Engineer: What are we starting from, and how does it sit?

The target, a DUF4258 domain-containing protein from Sphingomonadaceae: MIGTHYAVNAPMTNHALCRQQQRSIPQAVIDALLDFGERRPAGDGAESVYFTKRTWRRFASYVGVAVKGFERYRSCYVIEARDGTIVTAAFRH

The starting nanobody, numbered sequentially along its chain: QVQLQESGGGLVQAGGSLRLSCAASGRTSSNRVMGWFRKAPGKEREFVAAIRLISGGTYYADSVKGRFAFSRDNAKNTVYLQMNSLKPEDTAVYYCVAARPSSYYFRKPEFYDYWGQGTQVTVSS

Backbone model:
């Protein structure tokens, strides 16, 4: 059963979708984002951390052929709190 | 295996400065975070500062922010903690720490794989 919902009349909340995405993103991807990602302010001292074309190329150069296993995560981002806590890990549109 | 050797501790008057050093040796290429914890008598180990080795990003405990500065020697596997405006409350044994890629937990002591022997810092009033 699919269409607009797996449970057609009970859509997932934004919170549940966020938790689902976080569980599917490997720690190695989060580490790569923190090490190589572009950073922008996200409020309250937090930063949004994500790959651009340039930072992805730098990451790819660093890991070499192993980057092939990471390509599906190119659209991932994290929100890192001021104290270094990862509050969000998800895919971008 | 990684070995961490701290140096630079000592006795200093309140308001003074010290510079701690930590040299890493062994299989250091897998380390992604280095940092400092401290332990005062009667207290649990407390996070002080960390640096992400690839990005150079630094993180500080609120109690030391603006007074302590983390840096590193690009030519060596050595990190430094410049401690300025020292207070009696900063008295503790300071431990250099290093961690592999689980960096988002770096504020908790149980996530660090490698610990130095510690160097005593004593700030007299």
């Amino acid at each position: 059963m699919i269409g607009t919902h797996y449970a057609v009349n009970a859509p997932m909340t934004n919170h549940a979708l966020c938790r689902q995405q976080q569980r599917s993103i490997p720690q190695a991807v989060i580490d790569a984002l923190l090490d190589f990602g572009e950073r922008r302010p996200a409020g309250d001292g937090a930063e949004s951390v994500y790959f651009t074309k340039r930072t992805w190329r730098r990451f790819a150069s660093y890991v070499g052929v192993a980057v092939k296993g990471f390509e599906r995560y190119r659209s991932c981002y994290v929100i890192e709190a001021r104290d270094g806590t990862i509050v969000t890990a998800a895919f971008r549109h | 295996q990684v070995q961490l050797q701290e140096s630079g501790g000592g006795l200093v008057q309140a308001g003074g400065s010290l510079r701690l050093s930590c040299a890493a040796s062994g299989r250091t290429s897998s380390n992604r975070v280095m940092g400092w914890f401290r332990k005062a008598p009667g207290k649990e180990r407390e996070f002080v500062a960390a640096i992400r080795l690839i990005s150079g990003g630094t993180y500080y405990a609120d109690s030391v922010k603006g007074r302590f500065a983390f840096s590193r020697d690009n030519a060596k596997n050595t990190v430094y903690l410049q401690m300025n405006s020292l207070k009696p409350e900063d008295t503790a044994v300071y431990y250099c720490v290093a961690a592999r890629p689980s960096s988002y937990y770096f504020r908790k002591p149980e996530f660090y794989d490698y610990w130095g022997q510690g160097t005593q810092v004593t700030v007299s009033s």

Analyst: Every structure and outcome here is computed, not measured. The binder's CDR2 lays Ile54 against target Asp35, Phe36 and Tyr62, while Arg52 and Tyr59 reach target Glu80. CDR3 meets the target helix carrying Gln27 and Asp31 and the loop at Asp83 and Gly84. In CDR1, Arg32 forms a salt bridge with target Asp35.

Engineer: What does Tyr104Ile do?

Analyst: It is predicted to impair binding severely. Tyr104 hydrogen-bonds to target Gln27 and rests against Ile30 and Ile86. Isoleucine lacks its hydroxyl and reach, which may be why no reliable pose emerges.

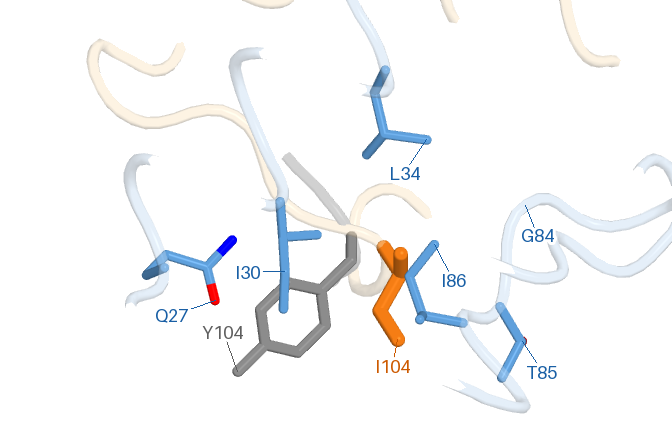
Tyr104Ile near target Gln27, Ile30 and Ile86, with the old side chain gray, the new one orange and target residues blue. These views use one predicted model apiece and draw its polar contacts as dashes; the discussion ignores those that don't recur across predictions.

Engineer: And Arg107Tyr?

Analyst: Predicted binding is greatly impaired. Arg107 lies against target Asp83 and hydrogen-bonds to its backbone. A rigid ring may fit poorly there, though the variant's placement is too uncertain to tell.

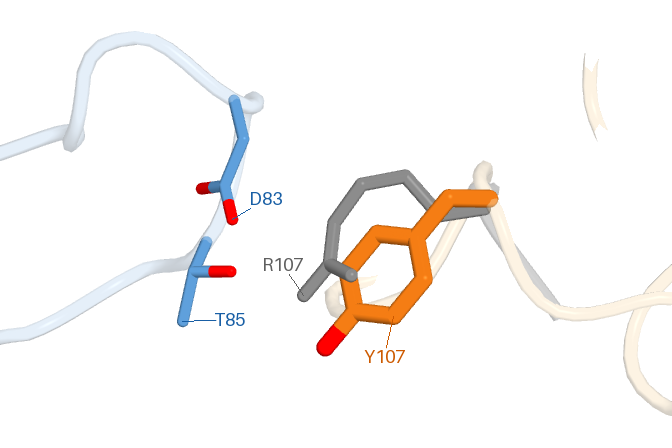
Arg107Tyr beside target Asp83 and Thr85.

Engineer: How about Ser102Phe?

Analyst: That is predicted to impair binding. Ser102 only grazes target Asp31, and with phenylalanine the binder finds no clear position. The ring may crowd the helix.

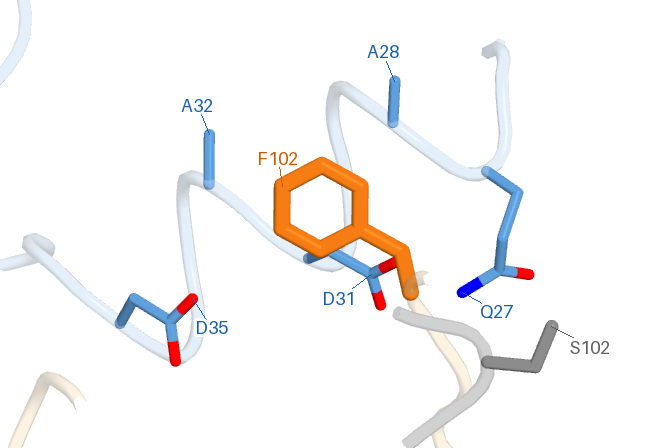
Ser102Phe near target Asp31 and Asp35.

Engineer: Ile54Val together with Ser102Asp?

Analyst: The pair is predicted to impair binding heavily, leaving the docking uncertain. Valine shortens the side chain covering target Phe36 and Tyr62, and aspartate brings negative charge near target Asp31. Either could be responsible.

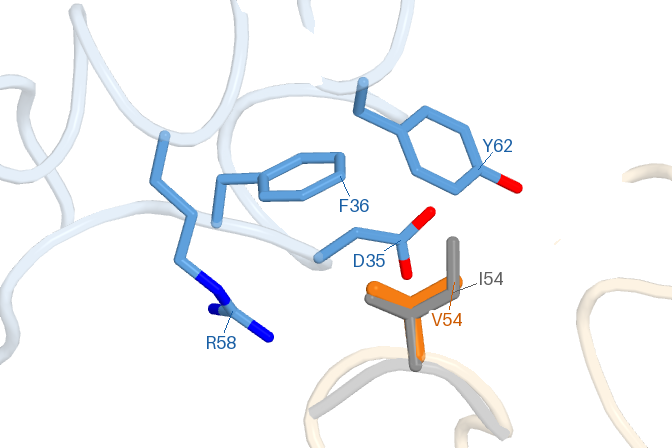
Ile54Val near target Asp35, Phe36 and Tyr62.

Engineer: What happens with Pro101Leu?

Analyst: Binding is predicted to be badly impaired, with no dependable pose. Pro101 just brushes target Gln27 and Asp31, so lost contacts explain little.

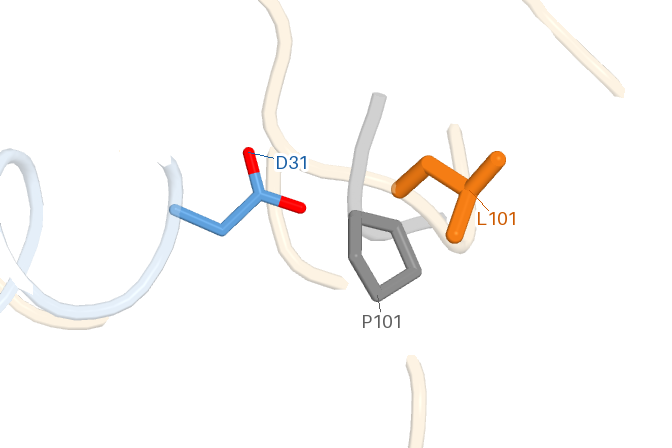
Pro101Leu beside target Asp31.

Engineer: Tyr59Ser?

Analyst: It is predicted to impair binding sharply, and the complex is poorly defined. Tyr59 hydrogen-bonds to target Glu80 and leans on Gly84. Serine keeps a hydroxyl but is probably too short for either job.

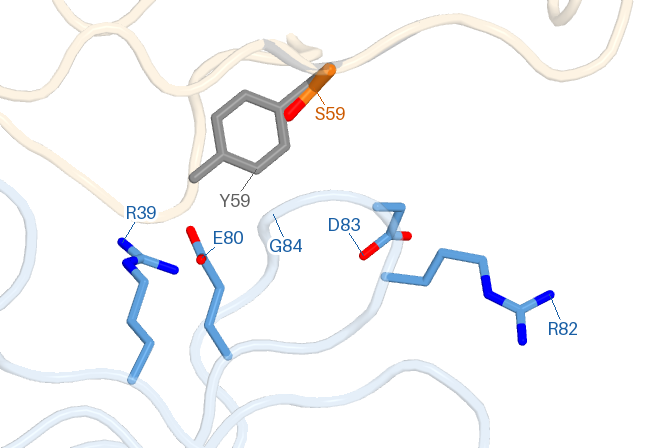
Tyr59Ser near target Glu80 and Gly84.

Engineer: What about Arg52Lys with Ser55Glu?

Analyst: Together they are predicted to impair binding greatly. Arg52 touches target Leu34 and forms a salt bridge with Glu80, while Ser55 sits on target Asp35. Lysine may bridge less well, or glutamate may repel Asp35, but no trustworthy structure separates these possibilities.

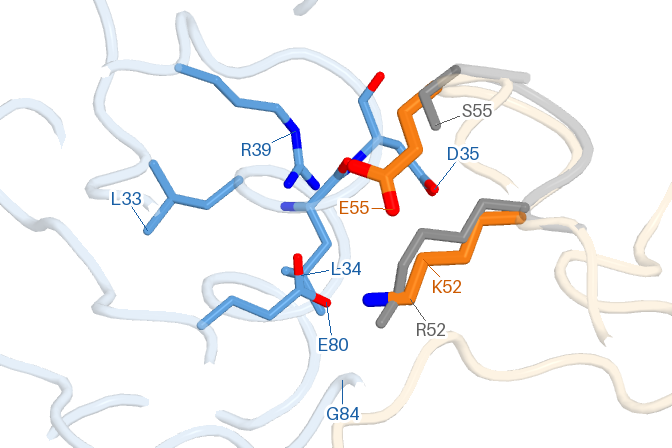
Arg52Lys and Ser55Glu near target Leu34, Asp35 and Glu80.

Engineer: And Pro101Lys?

Analyst: This substitution is predicted to impair binding severely. Although target Asp31 offers an opposite charge nearby, the binder never settles. As with leucine, a long side chain may not fit.

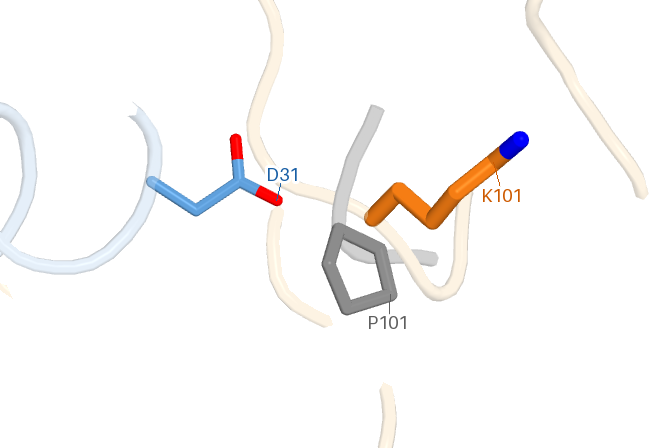
Pro101Lys beside target Asp31.

Engineer: How does Tyr104Ile with Tyr105Asn fare?

Analyst: It is predicted to improve binding greatly and becomes the baseline. Ile104 gives up the tyrosine's contacts, and neither residue at 105 touches the target steadily. Instead, binder Ser102 now rests on target Asp31, and Ser103 gains a hydrogen bond to target Gln27, suggesting that the loop reseats. Since Tyr104Ile alone fares poorly, Asn105 makes the difference in this pairing, but its effect by itself is unknown.

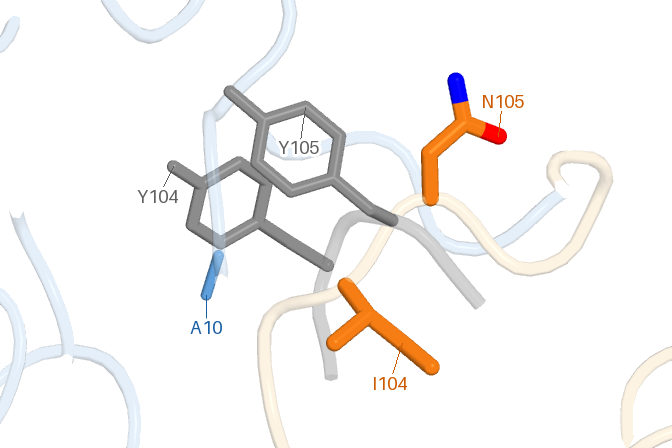
Tyr104Ile and Tyr105Asn with target Ala10, the old binder laid onto the new pose.

Engineer: From there, Ser102Asn?

Analyst: Predicted binding is strongly impaired. Ser102 now nestles against target Asp31 and Leu34 and hydrogen-bonds to Asp35. Asparagine keeps those contacts and bonds to the Asp31 backbone, but the pose shifts. Binder Asn105 and Phe106 engage target Asp83, while Ser103 loses its backbone bond to target Asp31 and Tyr59 leaves target Gly84. The extra size seems to displace the binder.

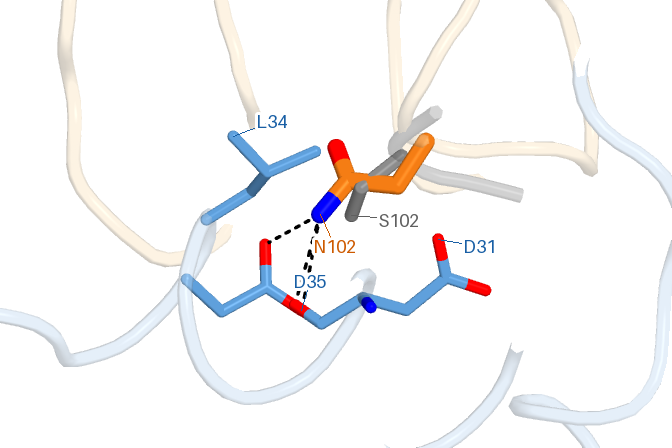
Ser102Asn among target Asp31, Leu34 and Asp35.

Engineer: Ser102Leu?

Analyst: That is predicted to impair binding heavily, and no convincing complex forms. Leucine is bulkier and cannot reproduce serine's hydrogen bond to target Asp35.

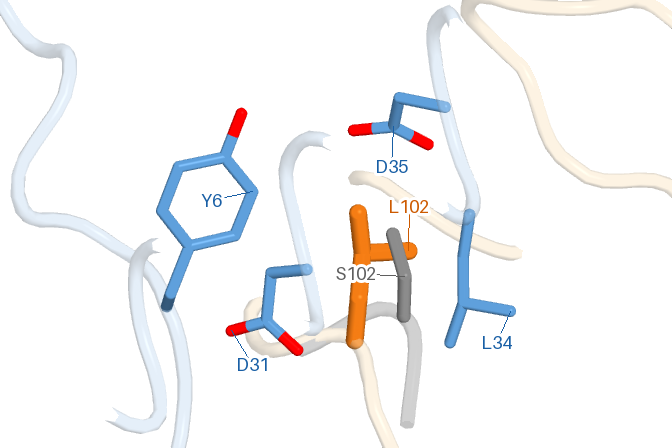
Ser102Leu near target Asp31, Leu34 and Asp35.

Engineer: Pro101Gly plus Ser102Tyr?

Analyst: The combination is predicted to impair binding severely, with the placement unresolved. Glycine removes the proline ring that now touches target Ala10 and may loosen the loop, while tyrosine adds bulk by the helix. Neither can be blamed alone.

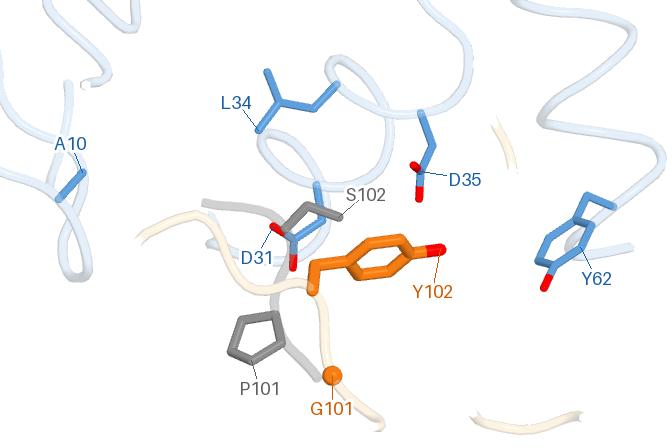
Pro101Gly and Ser102Tyr near target Ala10, Asp31, Leu34 and Asp35.

Engineer: What does Pro101Ser do?

Analyst: It is predicted to improve binding and joins the baseline. The contact with target Ala10 gives way to a hydrogen bond to target Asp31, although binder Tyr59 stops packing on target Glu80. A small hydrogen-bond donor apparently suits this spot better than proline.

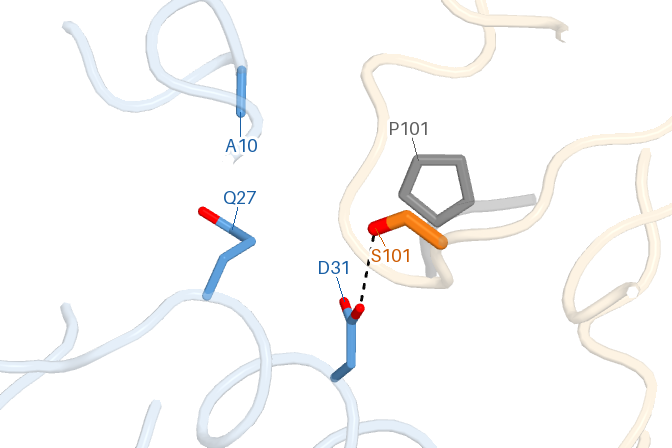
Pro101Ser near target Ala10, Gln27 and Asp31.

Engineer: And Arg52Ser?

Analyst: Binding is predicted to be greatly impaired, with no credible pose. Serine avoids the like charge of nearby target Arg39, but gives up the salt bridge to Glu80 and the reach to Leu34, which presumably matter more.

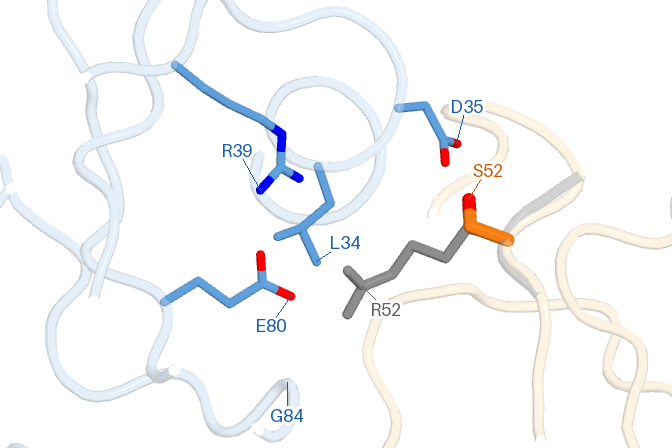
Arg52Ser near target Leu34, Arg39 and Glu80.

Engineer: How about Ser102Thr?

Analyst: It is predicted to impair binding sharply. Threonine still hydrogen-bonds to target Asp35, but its backbone bond to target Asp31 is gone, as is the bond from binder Ser101. Even an added methyl group seems enough to disturb the loop.

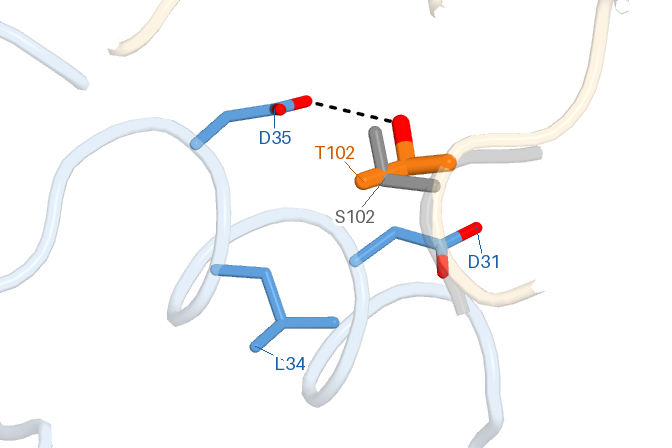
Ser102Thr among target Asp31, Leu34 and Asp35.

Engineer: Arg107Ala?

Analyst: This round is predicted to impair binding. Both side chains only skim target Asp83, so the effect looks indirect. Binder Tyr59 loses contact with that residue, Ser102 loses its backbone bond to target Asp31, and Lys65 approaches the like-charged target Arg82.

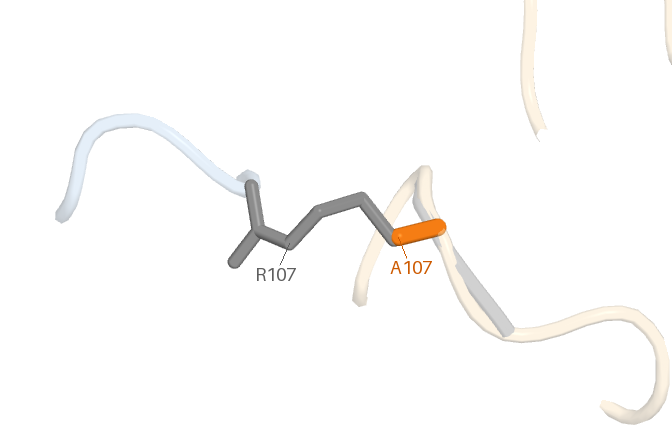
Arg107Ala, with no target residue close enough to be drawn.

Engineer: Ser55Asn with Tyr59Asn?

Analyst: They are predicted to impair binding heavily. Asn55 adds hydrogen bonds to the backbone of target Leu34 and Asp35, while Asn59 trades target Glu80, Asp83 and Gly84 for the Arg82 backbone. The pose shifts and CDR3 finds new contacts. Losing the tyrosine is a plausible cause, given Tyr59Ser, but Asn55 may contribute.

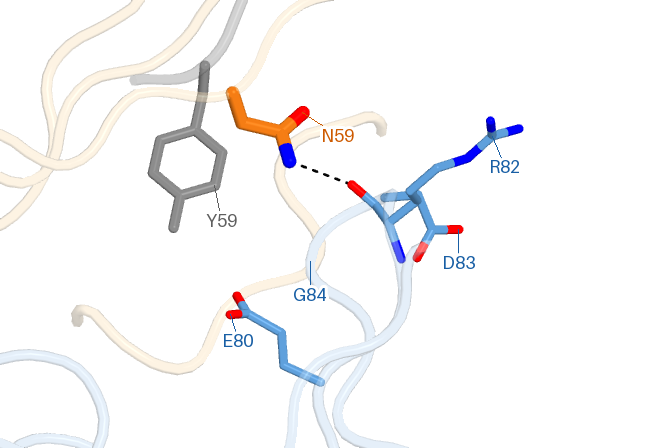
Tyr59Asn near target Glu80, Arg82, Asp83 and Gly84.

Engineer: Arg107Glu with Phe111Thr?

Analyst: Predicted binding is essentially unchanged, so the baseline stays. Glu107 meets target Asp83 despite their like charges, and Thr111 loses a faint touch on target Asn9. Binder Tyr59 switches its hydrogen bond from target Glu80 to Arg39, Ile54 leaves target Tyr62, and Asn105 settles on target Asp83 and Thr85. Gains and losses may cancel.

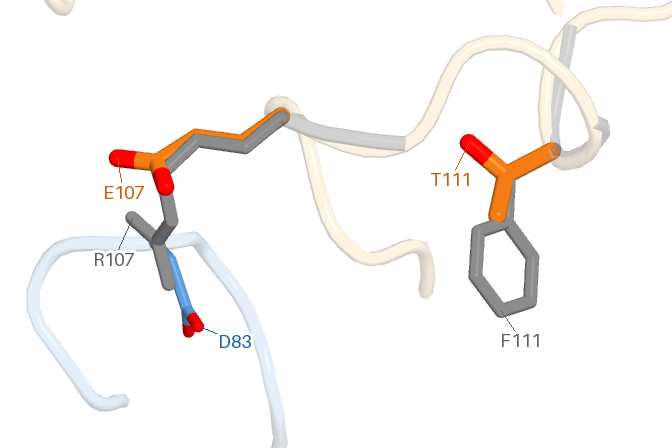
Arg107Glu and Phe111Thr with target Asp83.

Engineer: And Ser103Lys?

Analyst: It is predicted to impair binding greatly. Ser103 hydrogen-bonds through its side chain to target Gln27 and Asp31. Lysine keeps only the backbone bond to Asp31, stretching toward the target's Pro11 backbone, Met12, Ile30, Leu34 and Ile86. Burying a charge among these largely nonpolar residues probably adds to the cost.

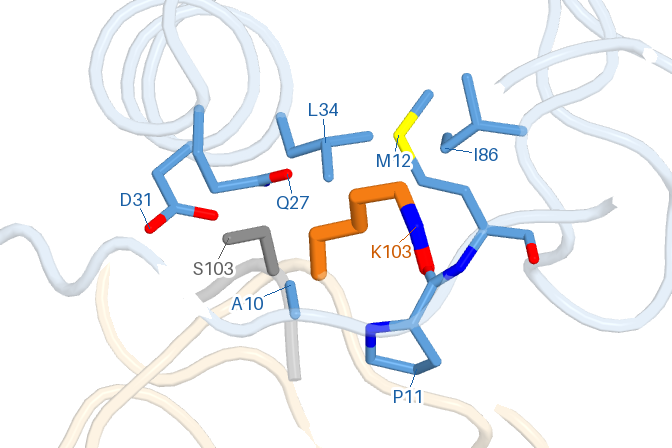
Ser103Lys near target Pro11, Met12, Gln27, Asp31, Leu34 and Ile86.

Engineer: Which design comes out best overall?

Analyst: The one carrying Pro101Ser, Tyr104Ile and Tyr105Asn. It is predicted to bind far better than the start, with moderate confidence in the modelled interface.

Its sequence: QVQLQESGGGLVQAGGSLRLSCAASGRTSSNRVMGWFRKAPGKEREFVAAIRLISGGTYYADSVKGRFAFSRDNAKNTVYLQMNSLKPEDTAVYYCVAARSSSINFRKPEFYDYWGQGTQVTVSS

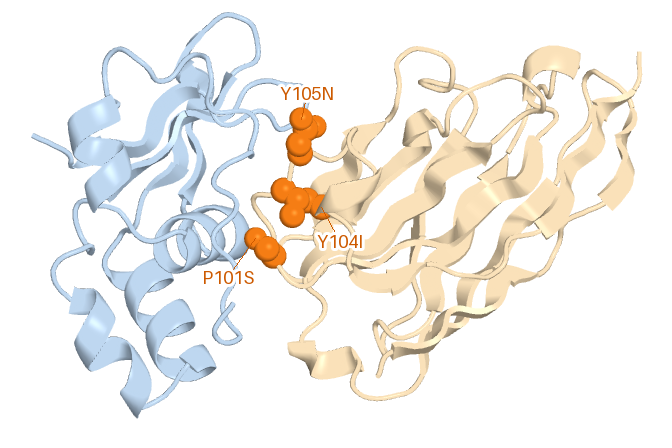
The final complex, with the target pale blue, the binder pale orange and the substituted side chains as orange spheres.

Engineer: So what does this target want from a binder?

Analyst: The predictions favor small hydroxyl side chains against its acidic helix. Binder Ser101, Ser102 and Ser103 hydrogen-bond to target Gln27, Asp31 and Asp35, with Ile104 and Asn105 favored as a pair beside them. In CDR2, they favor the long, positive Arg52 and the aromatic Tyr59 reaching target Glu80, with nonpolar Ile54 retained over target Phe36 and Tyr62.

They disfavor anything larger than serine at 102, long side chains at 101 or 103, and shortening 52 or 59. At 107, tyrosine and alanine fare worse than arginine, though positive charge does not appear essential. Extra contacts tend not to pay when they disturb the serines' hold on the helix.